A nanobody against Peptidase M4: what each interface position contributes

A single arginine stands out on the face of the target studied here. It is the only basic residue in a patch made mostly of leucine, valine and proline, with a few acidic and polar residues at the edges. The target is Peptidase M4 from Gammaproteobacteria, and the sequence below may be only one domain of it. The binder is a nanobody, a single antibody domain that reaches its target through three loops, CDR1, CDR2 and CDR3. No laboratory measurements were used: the structures and the binding outcomes alike are computational predictions.

Target sequence: MAHESEKDLSSQVLDWVAQGRVLPLDSLLQRYQGRLDGRLLDLEVEQEGDRIIYELEILRQNGQVIEIKLDAATGEWLTDEGH

Starting nanobody: QVQLQQSGGGLVQAGGSLRLSCAASGRTFSILIVGWFRQAPGKEREFVGGISWSSGSTTYADSVRGRFTISRDDAKATVYLQMNSLKPEDTAVYYCATSNSISGDIVEEDFDIWGQGTQVTVSS

Modelled complex:
């Protein structure tokens, strides 16, 4: 049986955006303009239960690469900060 | 992955109008900025205008401000370039592209996905 090491959620995310359950990434990033800069290197979408998560790898202008997680419905910043 | 499919170019007389379309497919939820660029024969490619994917905030080059308008249709994941009051100097291949810049700065080197290009020819 073929297995998926990671399910492609792209069409599901588009449905969720149309339904208003999640937001497009650029809308969420505008909330953090004072805290985030640089370039998006990678974007993954995860589902954890009923929660949809955008996982971002970002090259900051200072040269640091960071990884963050955003709740795709609320924009809540979920990971790797002193939370 | 995002793909961009362009349409809507052609031949028009000076003073006329055209609307270019840039239809996005694939992971369109990942798009941050869409930009329009153009390249005339023998010239360097130049920025025309851009739009923030979800907010709709737009920016234009001075040479087209007031004549060109960028808009989007969320349901179709499509960005439009409405070109009015066209001049022969607007003759070029027009490209749409997406940027991965988080800060929203318009720098051509940040645009990594490009449409195939469409010819616009403005005759006098």
């Amino acid at each position: 049986m073929a297995h998926e090491s990671e399910k492609d959620l792209s069409s599901q995310v588009l449905d969720w955006v149309a339904q208003g359950r999640v937001l497009p990434l650029d809308s969420l990033l505008q909330r953090y303009q004072g805290r985030l800069d640089g370039r998006l290197l990678d974007l993954e979408v995860e589902q954890e239960g009923d929660r949809i998560i955008y996982e971002l790898e970002i090259l900051r202008q200072n040269g640091q690469v960071i990884e963050i997680k955003l709740d795709a419905a609320t924009g809540e910043w979920l990971t790797d900060e002193g939370h | 992955q995002v793909q961009l499919q362009q349409s809507g170019g052609g031949l028009v007389q000076a003073g006329g109008s055209l609307r270019l379309s840039c239809a996005a497919s694939g992971r369109t939820f990942s798009i941050l900025i869409v930009g329009w660029f153009r390249q005339a024969p023998g010239k360097e490619r130049e920025f025309v205008g851009g739009i923030s994917w979800s907010s709709g905030s737009t920016t234009y080059a001075d040479s087209v401000r007031g004549r060109f308008t960028i808009s989007r249709d969320d349901a179709k994941a499509t960005v439009y370039l409405q070109m009015n009051s066209l001049k022969p100097e607007d003759t070029a291949v027009y490209y749409c592209a997406t940027s991965n810049s988080i800060s929203g700065d318009i720098v051509e080197e940040d645009f990594d996905i490009w449409g195939q290009g469409t010819q616009v020819t403005v005759s006098s």

Numbering runs sequentially along each chain as shown, not by an antibody scheme. The arginine is target Arg39. In the starting model, Asp110 of the binder's CDR3 formed a salt bridge with it. Nearby, Ile102 sat in a pocket lined by target Leu29, Leu36, Gly38, Arg39, Leu40 and Ile58, while Asn100 hydrogen-bonded to the backbone of Leu40. In CDR1, Phe29 lay against Ser10, Val13, Leu14, Leu43, Val45 and Tyr54, Leu32 against Leu25, Asp26 and Leu29, and the Arg27 side chain reached the backbone of Leu43. In CDR2, Trp53 and Ser54 both hydrogen-bonded to target Asp26. This design was the first baseline, and each trial changed the best design so far.

The first trial was S30I, in CDR1. Given S30I, the variant was expected to roughly equal the baseline in binding the target, so the baseline stayed. Ser30 had made only light contact with target Leu25 and Leu43, whereas Ile30 packed against Leu40. The binder also shifted: Arg27 gained a salt bridge with Asp42, but Phe29 lost Val13 and Val45. The gains and losses may simply have offset each other.

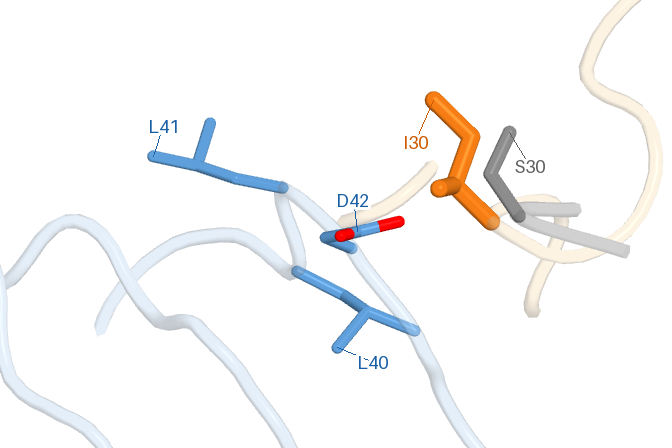
S30I, with the old side chain in gray, the new one in orange and target residues Leu40, Leu41 and Asp42 in blue; the old binder is laid onto the new pose. Throughout, dashed lines are the polar contacts of just the one model drawn; the text counts only contacts that most of the models share.

The next trial, G26L, was also in CDR1. Under G26L, the interface with the target was predicted to become weaker, and the baseline was kept. Gly26 had only grazed target Leu14, and Leu26 found no lasting contact of its own. Meanwhile Arg27 lost the backbone of Leu43, and Leu32 lost Leu25 and Asp26. A bulky side chain in place of glycine probably disturbed the loop.

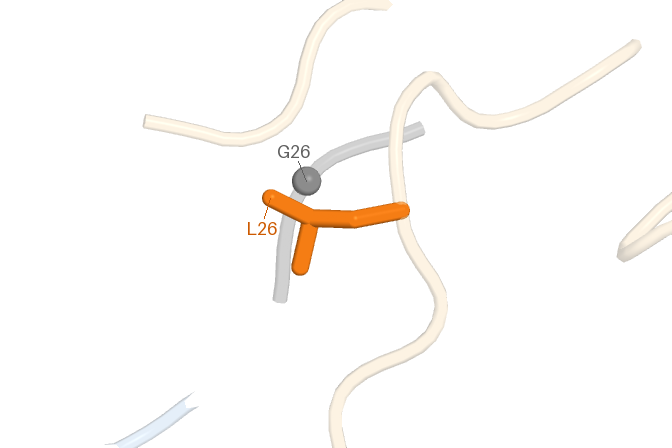
G26L, with the old binder laid onto the new pose; no target residue is close enough to be drawn.

The third trial was L32N. This mutation likely disfavored complex formation, and by a large margin in the prediction, so the baseline was unchanged. Leu32 had packed against target Leu25, Asp26 and Leu29. For Asn32 the model gave no placement that could be trusted, so its contacts cannot be described. A polar side chain is plausibly a poor match for the two leucines.

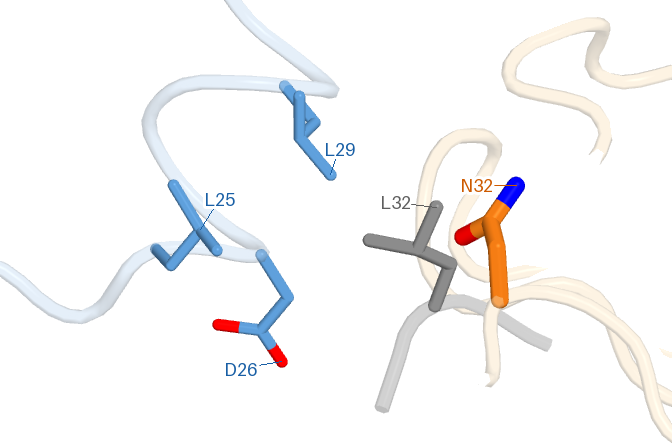
L32N beside target residues Leu25, Asp26 and Leu29.

The fourth trial paired F29S with S30I. With both mutations, the association of this binder with the target was predicted to hold at about the same level, and the baseline remained. Ser29 kept only Leu43 from the broad packing of Phe29, and its backbone hydrogen bond with Leu25 was gone. Ile30 packed on Leu40 and Asp42, Arg27 gained a salt bridge with Asp42, and Leu32 gained Leu40. These gains may have made up for the lost aromatic ring, though the pair does not show what F29S would do alone.

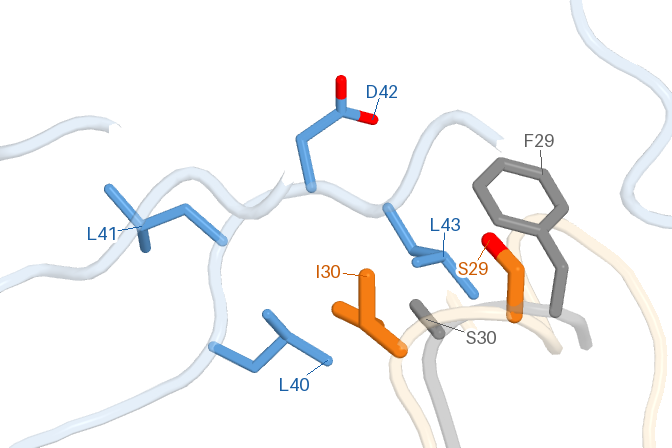
F29S and S30I near target residues Leu40, Leu41, Asp42 and Leu43, with the old binder laid onto the new pose.

The fifth trial combined L32G in CDR1 with S55K in CDR2. The L32G and S55K variant was thought to leave this binder far less able to bind the target, and it was not carried forward. Leu32 had its packing on Leu25, Asp26 and Leu29, while Ser55 only brushed Asp26 and Gln30. Neither new residue could be placed reliably. Glycine has no side chain to replace leucine's, which may have contributed, but the trial cannot divide the loss between the two mutations.

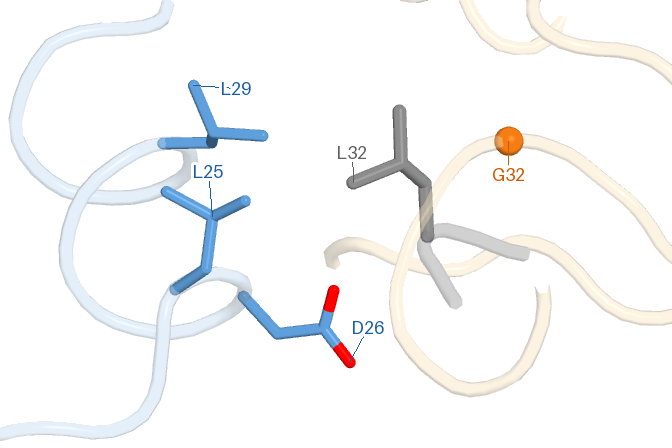
L32G beside target residues Leu25, Asp26 and Leu29.

The sixth trial was L32A. Put simply, L32A was predicted to make this binder stick to the target far less tightly, and the baseline stood. The original leucine contacts were those already described, and again the new residue had no dependable position. Alanine is apolar like leucine but much smaller, so lost bulk is a reasonable explanation.

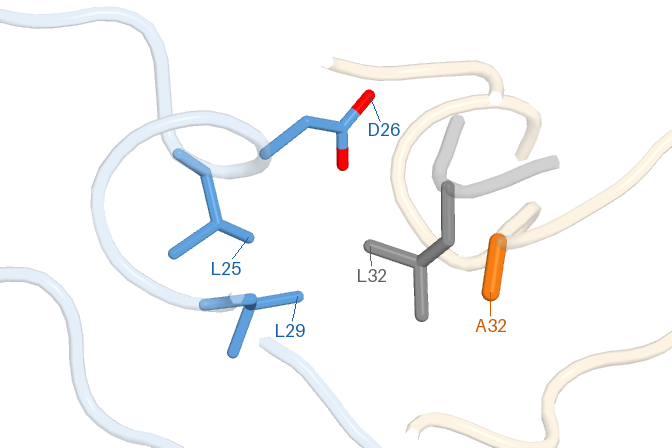
L32A beside target residues Leu25, Asp26 and Leu29.

The seventh trial joined S54N in CDR2 with S103R in CDR3. Given this pair, the variant was expected to fall short of the baseline in binding the target, so neither mutation was kept. Ser54 had hydrogen-bonded to Asp26 and Ser27; Asn54 packed on Pro24 and Asp26 and kept the backbone bond to Asp26. Arg103 hydrogen-bonded to Gln33 through its backbone, not its charged side chain. The binder shifted, and Phe29 lost Ser10 and Val13, which may account for some of the deficit. The share of each mutation is unknown.

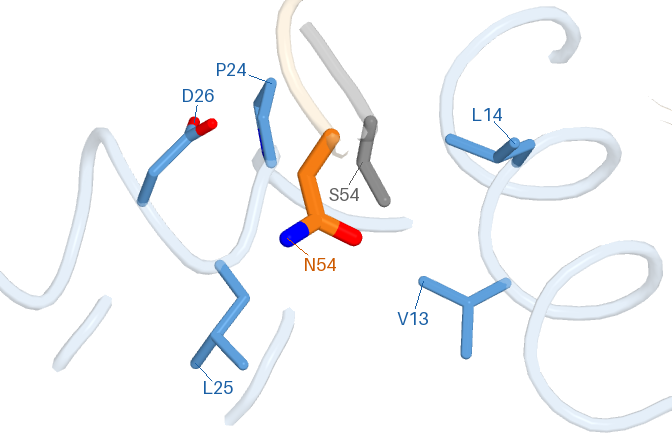
S54N near target residues Val13, Leu14, Pro24, Leu25 and Asp26, with the old binder laid onto the new pose.

The eighth trial was S30D. Under S30D, the interface with the target was predicted to become much weaker, and the baseline was retained. Ser30 had lightly touched Leu25 and Leu43; Asp30 touched only Leu43, and Phe29 lost Val45. Those changes are small beside the size of the predicted loss, but a negative charge next to leucines is probably unfavorable.

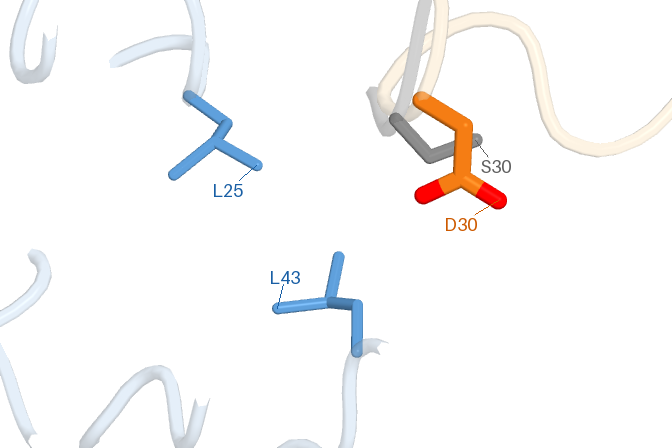
S30D near target residues Leu25 and Leu43.

The ninth trial was W53N, in CDR2. This mutation likely disfavored complex formation, according to the prediction, and the baseline stayed. Trp53 had packed on Asp26 and hydrogen-bonded to it through its backbone, while Asn53 made only slight contact there. The binder moved, gaining an Arg27 salt bridge with Asp42 but losing Phe29 packing on Val13 and Val45. The smaller side chain probably offered too little surface.

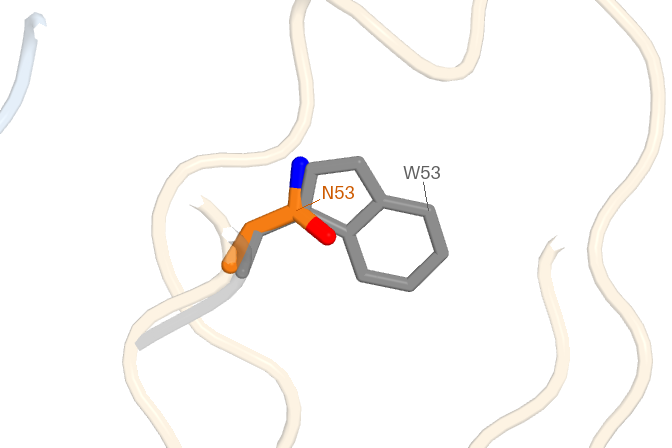
W53N, with the old binder laid onto the new pose; no target residue is close enough to be drawn.

The tenth trial was I102A, in CDR3. With I102A, the association of this binder with the target was predicted to deteriorate sharply, and the baseline was kept. Ile102 had filled the pocket formed by Leu29, Leu36, Gly38, Arg39, Leu40 and Ile58, and its backbone had bonded with that of Gly38. Ala102 had no reliable placement. Its short side chain would probably leave much of the pocket empty.

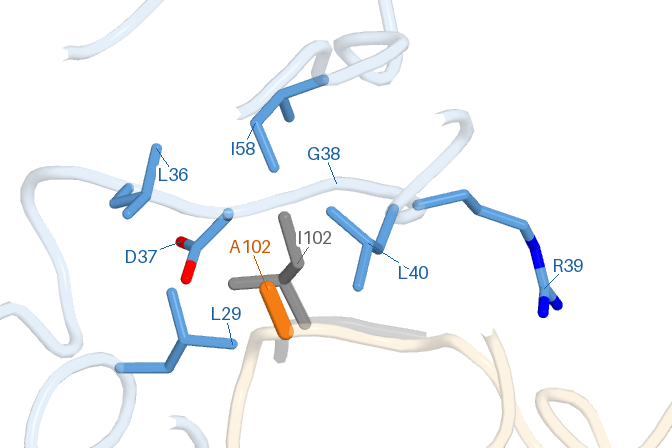
I102A near target residues Leu29, Leu36, Asp37, Gly38, Arg39, Leu40 and Ile58.

The eleventh trial was L32Y. The L32Y variant was thought to leave this binder far less able to bind the target, so Leu32 stayed. Its packing on Leu25, Asp26 and Leu29 gave way to a tyrosine whose position the model could not settle. A large ring with a polar hydroxyl may not fit the space that leucine occupies.

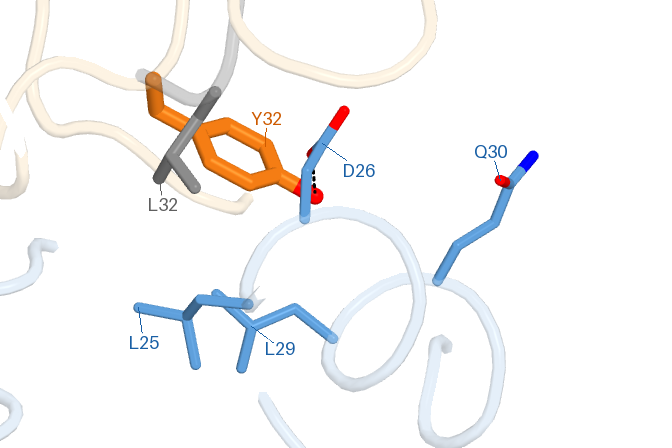
L32Y near target residues Leu25, Asp26, Leu29 and Gln30.

The twelfth trial was S30Y. Put simply, S30Y was predicted to make this binder stick to the target less tightly, and the baseline was unchanged. Unlike Ser30, Tyr30 packed firmly on Leu40 and Leu43. However, Leu32 lost Asp26, Ile102 lost Leu40, and Arg27 exchanged the backbone of Leu43 for a salt bridge with Asp42. The larger ring may have won its contacts at its neighbors' expense.

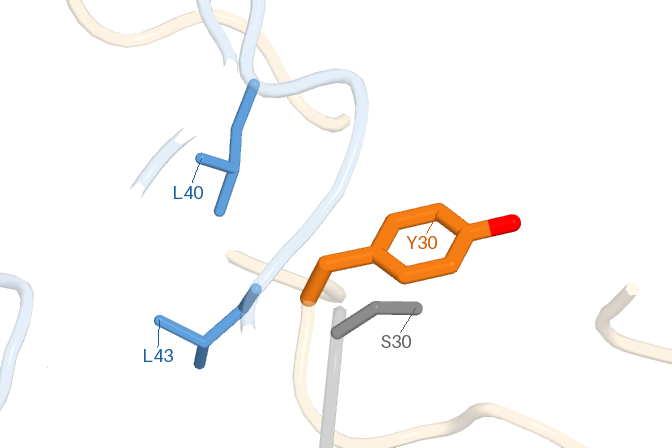
S30Y near target residues Leu40 and Leu43, with the old binder laid onto the new pose.

The thirteenth trial combined S52G and S54H in CDR2. Given this pair, the variant was expected to surpass the baseline in binding the target, and both mutations were carried forward. Residue 52 only skimmed Asp26 before and after. Ser54 had bonded to Asp26 and Ser27; His54 kept the backbone bond to Asp26 and packed on Pro24 and Leu25. As the binder shifted, Leu32 gained Leu40 and Ser55 gained Pro24. The imidazole ring plausibly offers more surface than serine, but the two mutations were not separated.

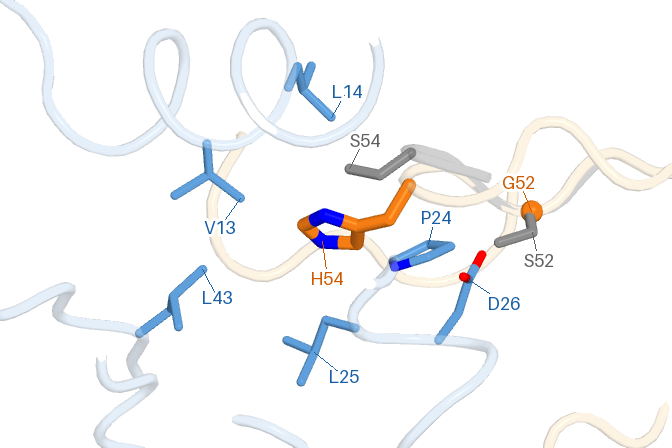
S52G and S54H near target residues Val13, Leu14, Pro24, Leu25, Asp26 and Leu43, with the old binder laid onto the new pose.

The fourteenth trial returned to S30I, now on the new baseline. Under S30I, the interface with the target was predicted to become stronger, and the mutation joined the baseline. Ser30 had lightly touched Leu40 and Leu41, and Ile30 packed on Leu40. The same mutation had only drawn level in the original design. Perhaps the shifted binder already held residue 30 near Leu40, so that the apolar side chain cost less elsewhere.

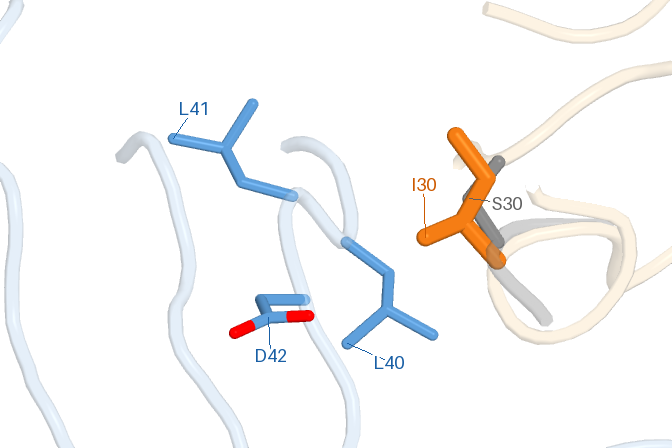
S30I near target residues Leu40, Leu41 and Asp42.

The fifteenth trial made I30T and L32F together. This pair likely disfavored complex formation, with a large predicted loss, and the baseline kept both original residues. Thr30 only grazed Leu40, Leu41 and Asp42, where Ile30 had packed on Leu40. Phe32 kept Leu25 and Leu29 and touched Asp26, but lost Leu40. Trp53 also lost its backbone bond to Asp26. Weaker apolar contact with Leu40 may be part of the reason, though the two mutations cannot be told apart.

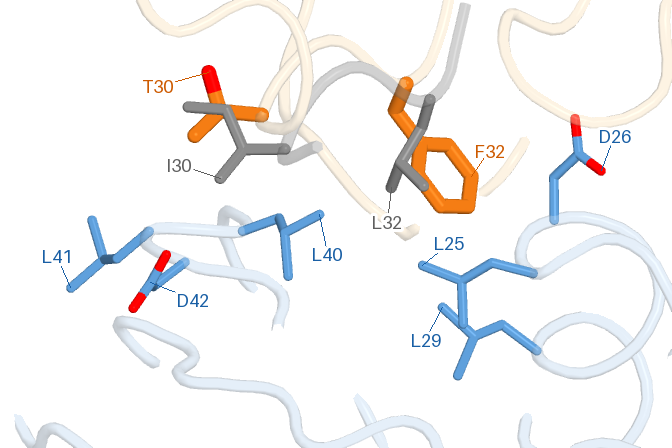
I30T and L32F near target residues Leu25, Asp26, Leu29, Leu40, Leu41 and Asp42.

The sixteenth trial was D110I, in CDR3. With D110I, the association of this binder with the target was predicted to hold, close to level, and the baseline was not replaced. Asp110 had a salt bridge and a backbone hydrogen bond with Arg39; Ile110 barely met that arginine. Asn100 gained packing on Leu40, while Ile30 lost it. The listed contacts do not explain why losing the salt bridge appeared to cost so little.

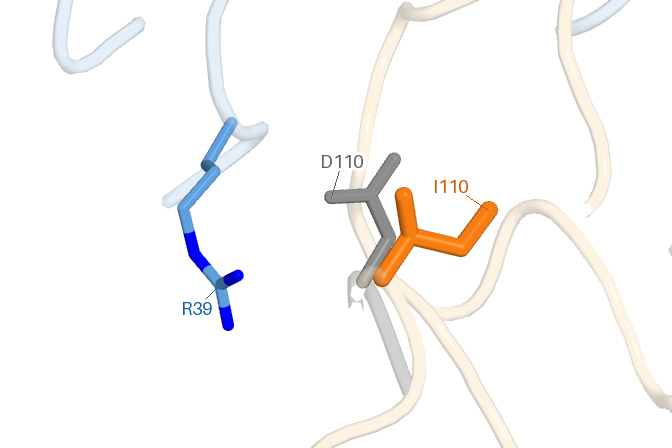
D110I near target residue Arg39.

The seventeenth trial was H54Y. The H54Y variant was thought to leave this binder better able to bind the target, and the mutation entered the baseline. His54 had packed on Leu14, Pro24 and Leu25; Tyr54 kept all three, added Val13 and retained the backbone bond to Asp26. The larger aromatic ring probably covers more of this apolar surface.

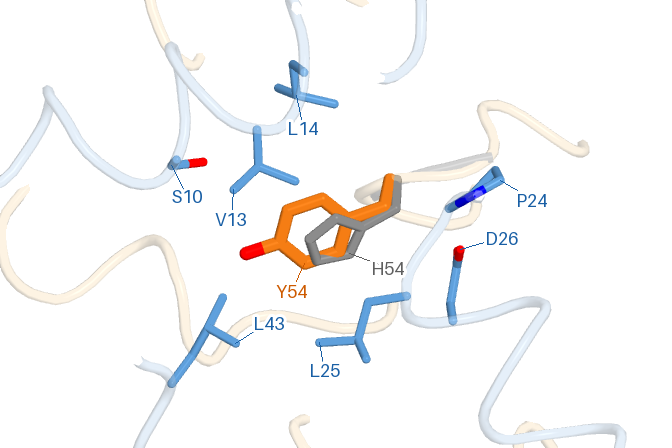
H54Y near target residues Ser10, Val13, Leu14, Pro24, Leu25, Asp26 and Leu43.

The eighteenth trial paired S55A with S103T. Put simply, these mutations were predicted to make this binder stick to the target about as before, so the baseline stayed. Ala55 lost the serine side chain's hydrogen bond to Asp26 but kept its backbone bond there and its packing on Pro24. Thr103 kept the backbone bond to Gln33. The contacts that survived are probably the ones that matter more.

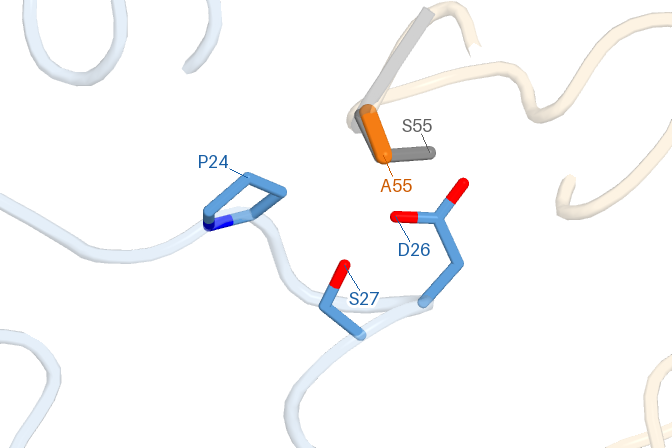
S55A near target residues Pro24, Asp26 and Ser27.

The nineteenth trial was Y54I. Given Y54I, the variant was expected to fall short of the baseline in binding the target, and Tyr54 was retained. Ile54 kept Leu14, Pro24, Leu25 and the backbone bond to Asp26 but lost Val13, and Leu32 lost Leu25. Ile102 gained Leu40. An apolar side chain alone was apparently not enough; the breadth of the aromatic ring may matter here.

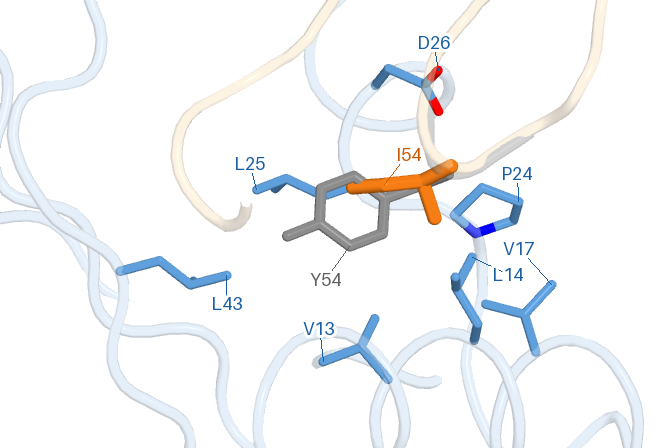
Y54I near target residues Val13, Leu14, Val17, Pro24, Leu25, Asp26 and Leu43.

The best design overall was therefore the one from the seventeenth trial, carrying S30I, S52G and S54Y relative to the start. It was predicted to bind far better than the starting nanobody.

Final nanobody: QVQLQQSGGGLVQAGGSLRLSCAASGRTFIILIVGWFRQAPGKEREFVGGIGWYSGSTTYADSVRGRFTISRDDAKATVYLQMNSLKPEDTAVYYCATSNSISGDIVEEDFDIWGQGTQVTVSS

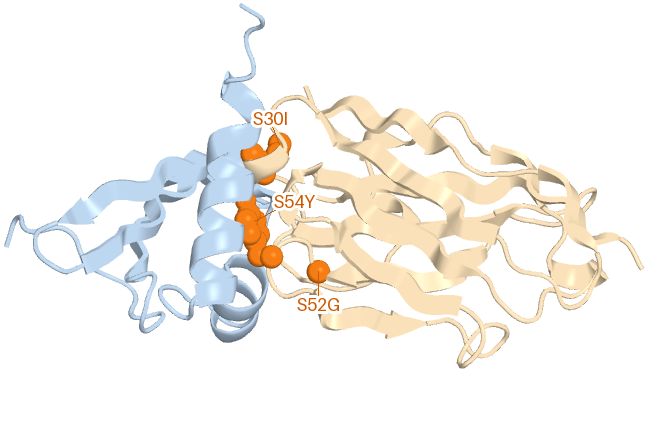
The whole final complex, with the target in pale blue, the binder in pale orange and the side chains that differ from the start shown as orange spheres.

For this target, the predictions favor apolar side chains of the right size, set among a few polar anchors. Position 32 was the least forgiving. Leucine suited it, asparagine, alanine and tyrosine each brought a large predicted loss, and glycine and phenylalanine also failed, though only in combinations. Position 102 favors isoleucine, which fills the pocket beside Arg39; alanine appeared too small. Position 53 favors tryptophan over asparagine, and position 26 favors glycine over leucine.

Position 54 favors a broad aromatic side chain over Pro24, Leu25, Leu14 and Val13. Tyrosine was predicted to do better than histidine or isoleucine, while the evidence on histidine against serine is shared with S52G. Position 30 favors isoleucine against Leu40, but its benefit depended on the rest of the design. Aspartate is best avoided there, and tyrosine also fared worse.

Other positions seem more tolerant. Asp110 pairs with Arg39, yet isoleucine was predicted to be nearly as good. Changing Ser55 to alanine and Ser103 to threonine together made little predicted difference. Phe29 could be replaced by serine when S30I was also present, although that does not prove the ring dispensable. The broader lesson is to judge a mutation by what its neighbors lose as well as by what it gains, and to retry a neutral one when the baseline changes.